Mutating a helical minibinder against a GIY-YIG domain-containing protein

A tyrosine on a β-strand marks this site on the target, a GIY-YIG domain-containing protein. Hydrophobic and acidic residues lie around it, and a 90-residue minibinder faces them with three helices.

Target sequence: MKQAYIYILFNKPNGTLYVGVTSNLIKRIYEHKNKVADGFTKKYGVDKLGYYEIFDDIENAILRDKQLKGGSRAKKLELIINSNPNWRDLYEDLV

Starting binder: ESRLVRKARRFARRGSTQLVTHTLSRLAQRSPNRDFRRAFRKYLRAIQAARTSPRARRLAEELQQALVEYVTNPGARGRALRRMRRLLRA

All structures and binding outcomes here are predictions, with no affinity measurements behind them. Each mutant is made from, and compared with, the best design so far, called the parent. Mutations are always in the binder.

R14S and R30Q come together. In helix 1, R14 sits near the like-charged target R88, while R30 in helix 2 has no lasting contact. Predicted binding is about unchanged, and the parent stays. Neither new residue engages the target, so any repulsion from R88 probably costs little.

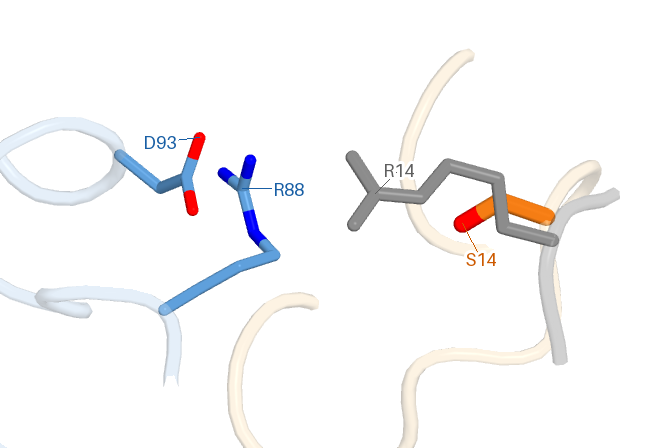
R14S near target R88 and D93, with the old side chain gray, the new one orange and target residues blue. In every panel, a dashed line is a polar contact in that particular model; the description keeps to bonds found in a majority of the models.

Q48F replaces a helix 3 glutamine resting against target F55. Relative to the parent, it greatly weakens the modelled association. The mutant cannot be placed reliably on the target; a rigid ring may not fit where the flexible glutamine does.

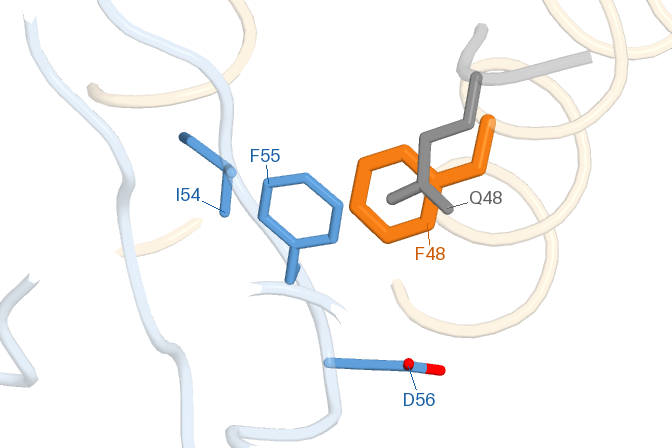
Q48F beside target I54, F55 and D56.

R37S and L44K alter helix 3, where R37 touches target M1 and L44 covers target I54. The pair yields a far looser binder in the prediction, with no dependable binding mode. A charge against isoleucine is a plausible cause, but the two mutations are not separated.

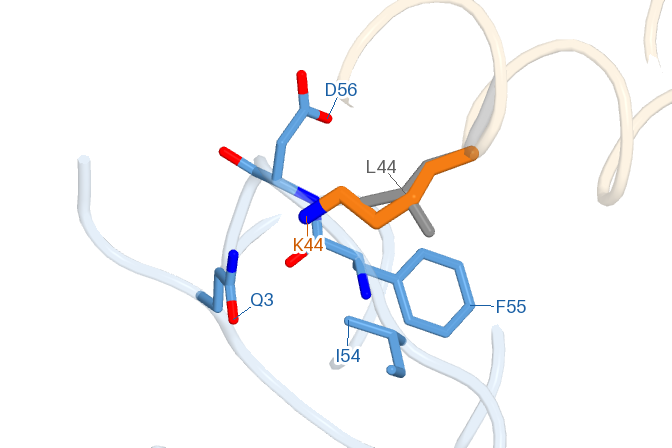
L44K overlaid on the parent's pose, with target Q3, I54, F55 and D56.

F11K and L19R change two neighbours of target D93: F11 grazes it from helix 1, and L19 leans on it from helix 2. The mutant is expected to hold on more loosely than the parent. Its placement is uncertain, and offering positive charges to this aspartate is apparently not enough.

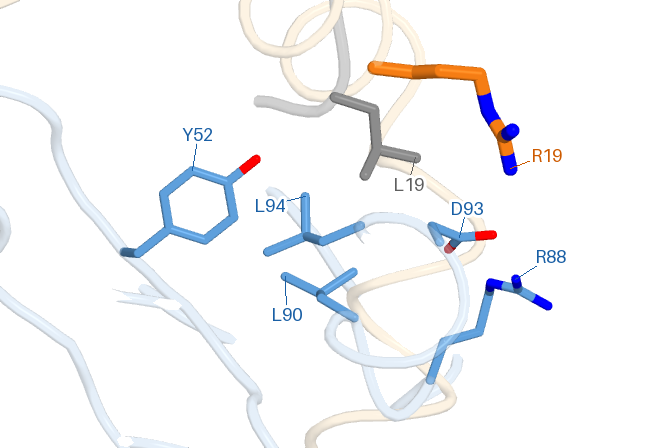
L19R overlaid on the parent's pose, with target Y52, R88, L90, D93 and L94.

F11D and R14P replace the helix 1 residues near target D93 and R88, respectively. Their effect is to lower computed affinity sharply. No clear pose emerges. The new aspartate could repel target D93, the proline could distort the helix, or both.

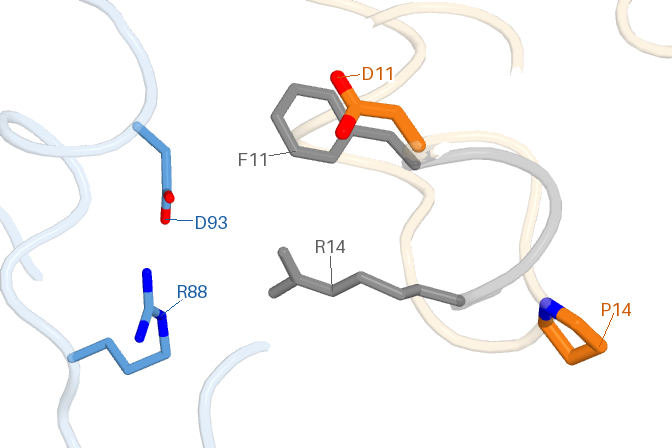
R14P and F11D overlaid on the parent's pose, near target R88 and D93.

Q18W changes a helix 2 glutamine that lies against target Y51, Y52 and S83, hydrogen bonding to S83 and, through its backbone, to Y52. In predicted binding, this mutant is severely impaired. Its contacts cannot be trusted, but tryptophan is probably too large for the space.

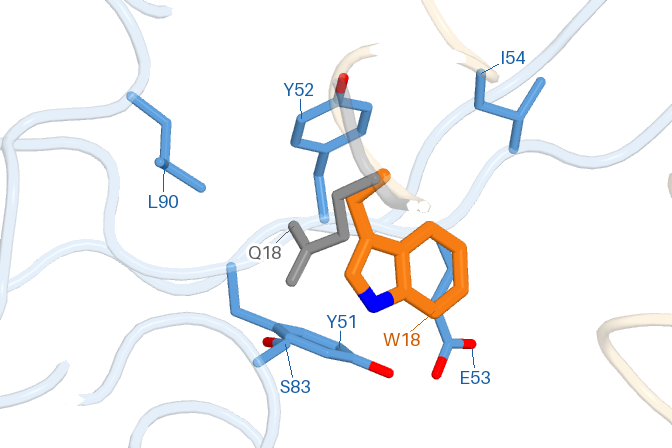
Q18W among target Y51, Y52, E53, I54, S83 and L90.

R51Q removes a helix 3 charge that pairs with target E53 and lies close to target R64. The modelled association is weaker than the parent's, and the pose is unresolved. The salt bridge seems worth more than relief from the neighbouring positive charge.

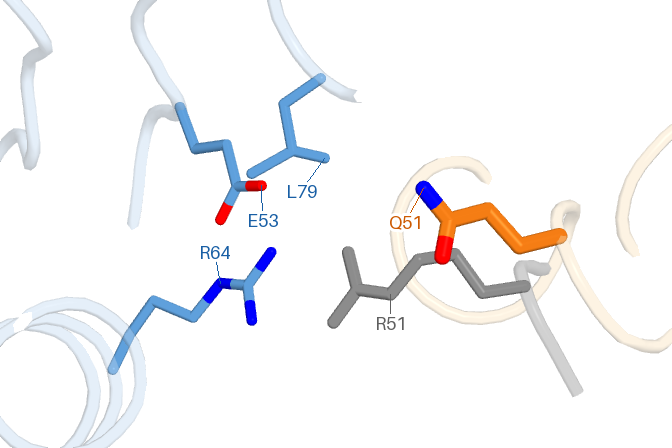
R51Q with target E53, R64 and L79.

L19M swaps the leucine against target D93 for a longer, unbranched side chain. This yields a looser predicted binder with no settled position. Both residues are hydrophobic, so leucine's shape may be what matters.

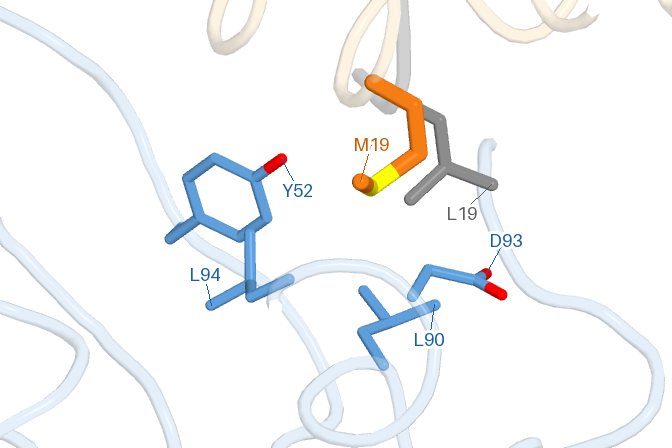
L19M beside target Y52, L90, D93 and L94.

L19P puts proline at the same contact with target D93. Afterwards, the binder is expected to grip less tightly than the parent. The geometry is uncertain, but proline lacks leucine's reach and may also strain helix 2.

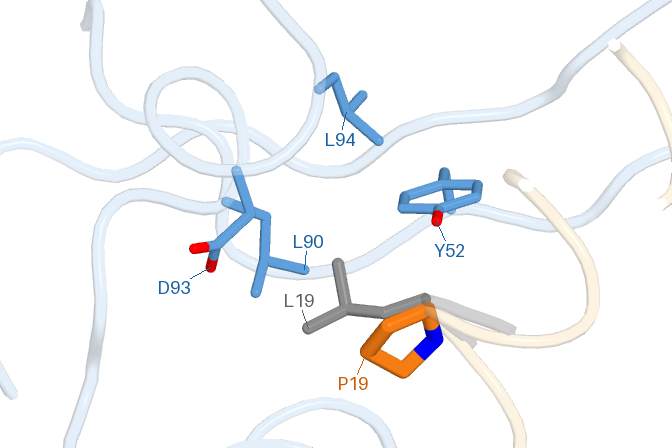
L19P overlaid on the parent's pose, with target Y52, L90, D93 and L94.

R45T replaces the helix 3 arginine that forms a salt bridge with target D56. The mutation lowers computed affinity and leaves the docking in doubt. Short, neutral threonine cannot supply that charge pair, which likely explains the loss.

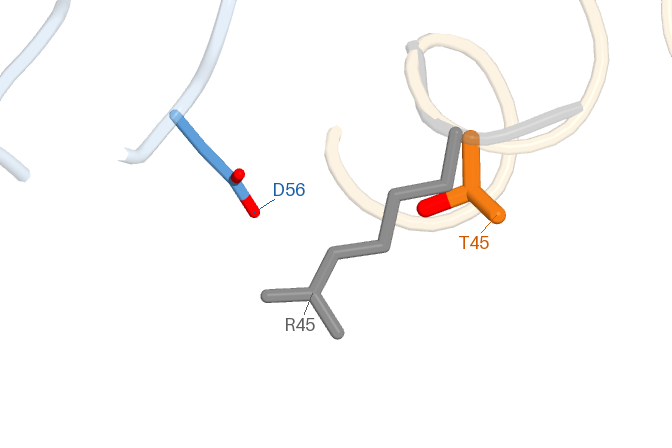
R45T opposite target D56.

Q18L and T21D both fall in helix 2, where Q18 meets target Y51, Y52 and S83 and T21 only brushes target I54. Predicted binding is greatly improved, and this mutant becomes the parent. L18 gives up the hydrogen bond to S83 but keeps the packing and the backbone bond to Y52, while D21 stays marginal. Elsewhere, binder R14 gains a salt bridge with target D93, and binder H22 loses touch with target I54. Leucine plausibly suits the tyrosine rings better than a polar amide does, though D21 may share the credit.

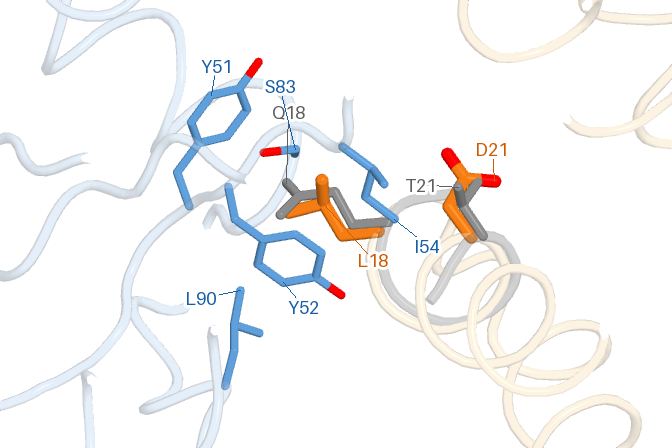
Q18L and T21D with target Y51, Y52, I54, S83 and L90.

F11L shrinks the helix 1 residue that now rests fully against target D93. Compared with the new parent, the modelled association is much weaker. L11 makes no stable contact, binder K7 loses its hydrogen bond to the backbone of target V95, and the bridge from binder R14 to target D93 goes too. A new hydrogen bond from binder S25 to target Q3 does not compensate. The phenyl ring may brace helix 1 against the target's C-terminal end.

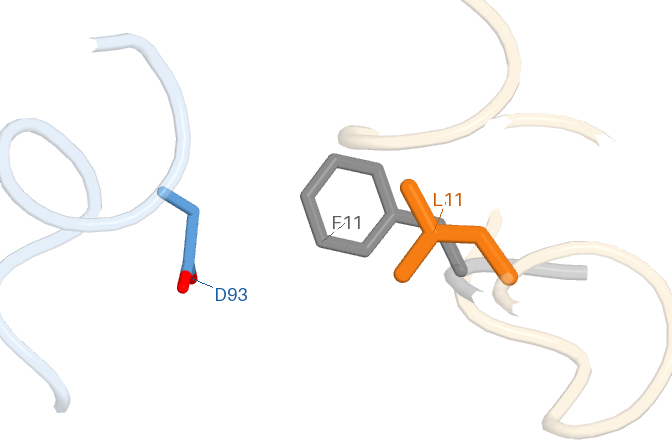
F11L next to target D93.

L19Y puts an aromatic ring where leucine touches target D93 and L94. The result is a far looser predicted binder whose position is unclear. Tyrosine may crowd a spot that, judging also by methionine and proline, fits leucine closely.

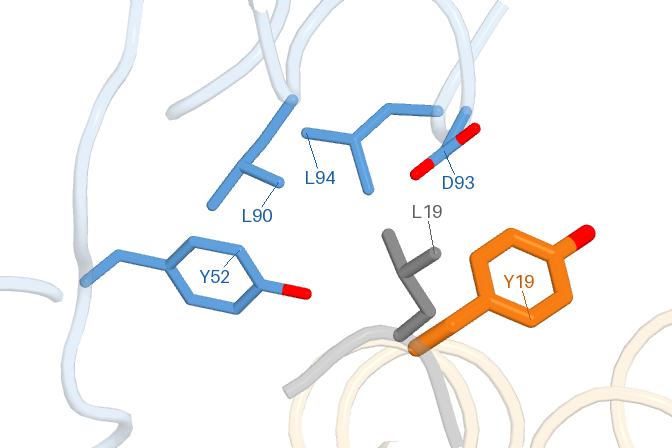
L19Y beside target Y52, L90, D93 and L94.

H22F replaces a helix 2 histidine lying against target Y52 and L94. The mutant is expected to hold the target more tightly, and it becomes the parent. F22 keeps those neighbours and also reaches target Y5, L25 and I26. The larger, nonpolar ring likely fills this hydrophobic patch more completely.

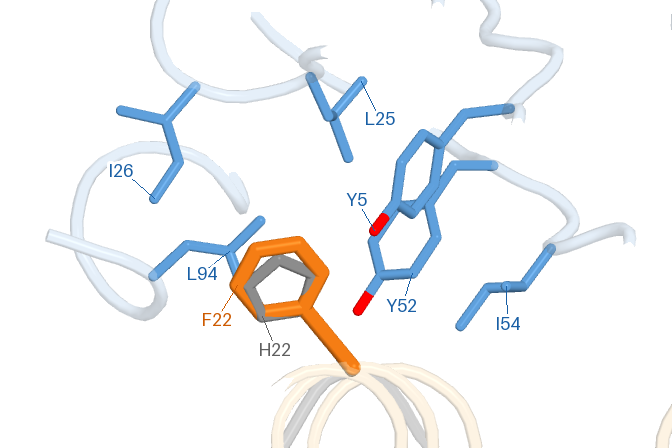
H22F among target Y5, L25, I26, Y52, I54 and L94.

L44Y enlarges the helix 3 leucine that now spans target I54, F55 and D56. It lowers computed affinity steeply. Y44 still touches I54 and hydrogen bonds to its backbone, but leaves F55 and D56, and binder F40 parts from target M1. The added bond apparently cannot replace a snug nonpolar fit.

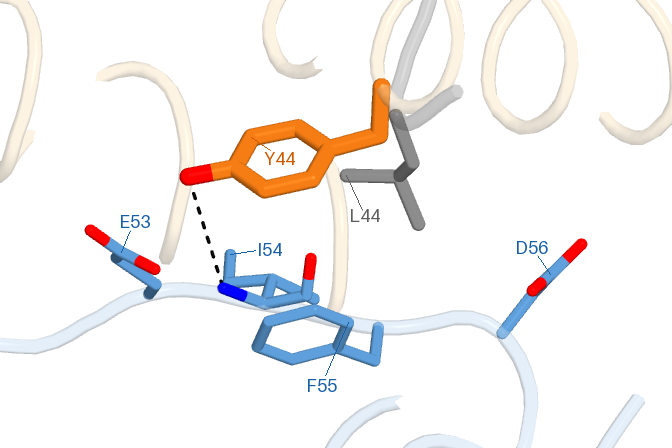
L44Y along target E53, I54, F55 and D56.

L19P and F22M change the leucine on target D93 and the ring among target Y5, L25, I26, Y52 and L94. Binding, as predicted, is heavily impaired. P19 still meets D93, but M22 misses L25 and I26. Binder K7, R14 and S25 lose polar links to target L94, D93 and Q3, respectively, while binder R26 and R41 gain them with target L94 and D56. Proline is already unfavorable alone in the starting design, so methionine's share is unclear.

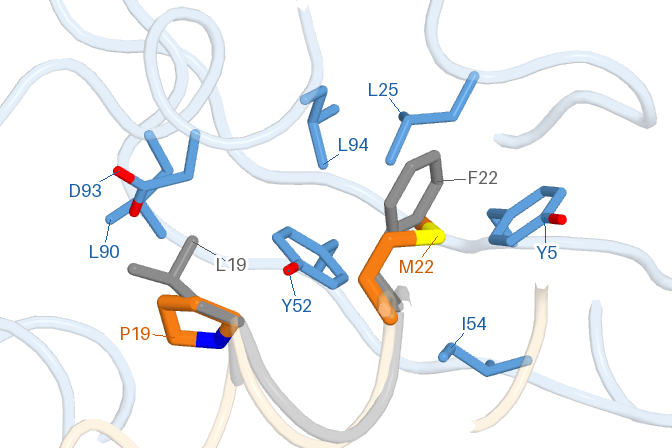
F22M and L19P with target Y5, L25, Y52, I54, L90, D93 and L94.

L18V shortens the leucine nestled against target Y51, Y52 and S83. Against the parent, it weakens the modelled association greatly. V18 keeps the packing and backbone bond with Y52 but falls short of Y51 and S83. Together with the tryptophan result, this suggests that size matters here as well as hydrophobicity.

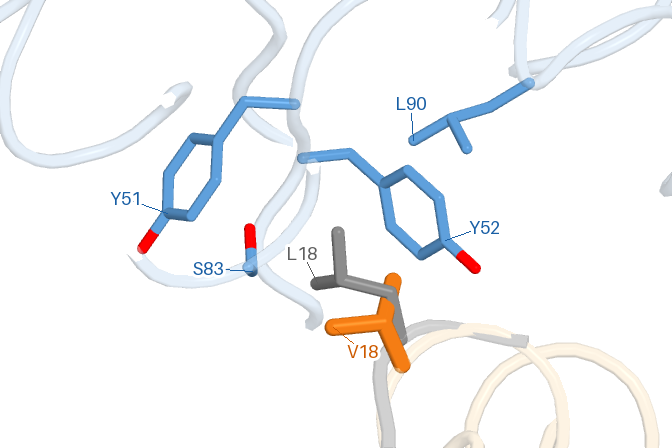
L18V with target Y51, Y52, S83 and L90.

F22L and R26H alter helix 2, replacing the ring in the hydrophobic patch and an arginine that skims target I26. They yield a much looser binder in the prediction. L22 retains target Y5, L25, Y52 and L94 but loses I26, and H26 only grazes target Y5 and I26. Binder L19 picks up target L94, and binder Q29 hydrogen bonds to target Y5. An underfilled patch is a likely cause, although neither mutation is tested alone.

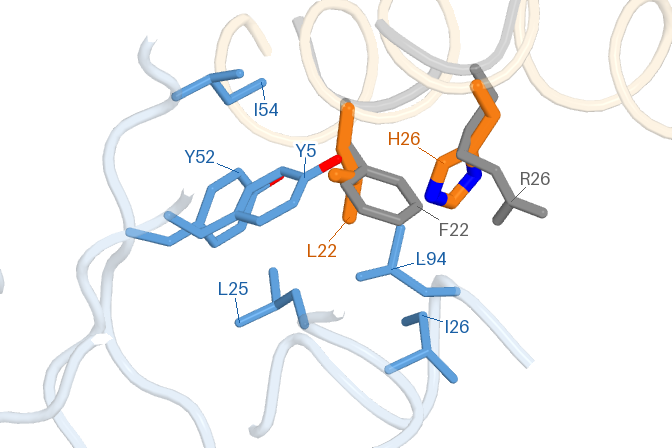
F22L and R26H with target Y5, L25, I26, Y52, I54 and L94.

R14G removes the side chain that bridges to target D93 while sitting near target R88. The mutant is expected to hold on about as tightly as the parent, which is kept. G14 has no persistent contact; perhaps the lost attraction and lost repulsion roughly cancel.

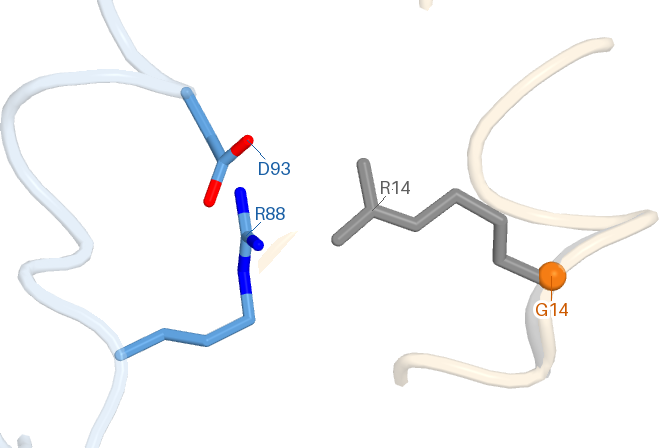
R14G near target R88 and D93.

The best design carries Q18L, T21D and H22F. Its interface is modelled with confidence, and it is predicted to bind far better than the start.

Final binder: ESRLVRKARRFARRGSTLLVDFTLSRLAQRSPNRDFRRAFRKYLRAIQAARTSPRARRLAEELQQALVEYVTNPGARGRALRRMRRLLRA

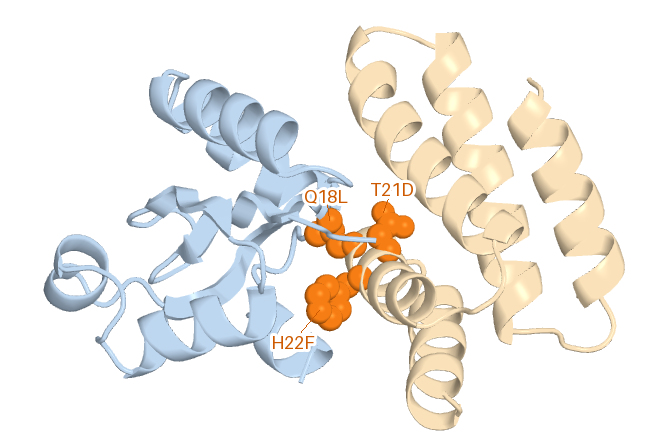
The final complex, with the target pale blue, the binder pale orange and the side chains that differ from the start as orange spheres.

For this target, the predictions favor closely sized hydrophobic side chains at the centre of the interface. On binder helix 2, that means leucine at 18 against target Y51, Y52 and S83, leucine at 19 beside target D93, and phenylalanine at 22 among target Y5, L25, I26, Y52 and L94. Binder L44 on target I54, F55 and D56, and binder F11 on target D93, extend this packing from the other helices.

Around that centre, they favor arginines at binder positions 45 and 51, paired with target D56 and E53, and glutamine over phenylalanine at 48. Binder position 14 tolerates serine or glycine, and the separate value of D21 is unknown. The predictions argue against large aromatics at 18, 19 or 44, smaller side chains at 11 or 18, and methionine or proline at 19. Less certainly, since the evidence comes from paired mutations, they also disfavor charges at 11, 19 or 44 and giving up the ring at 22.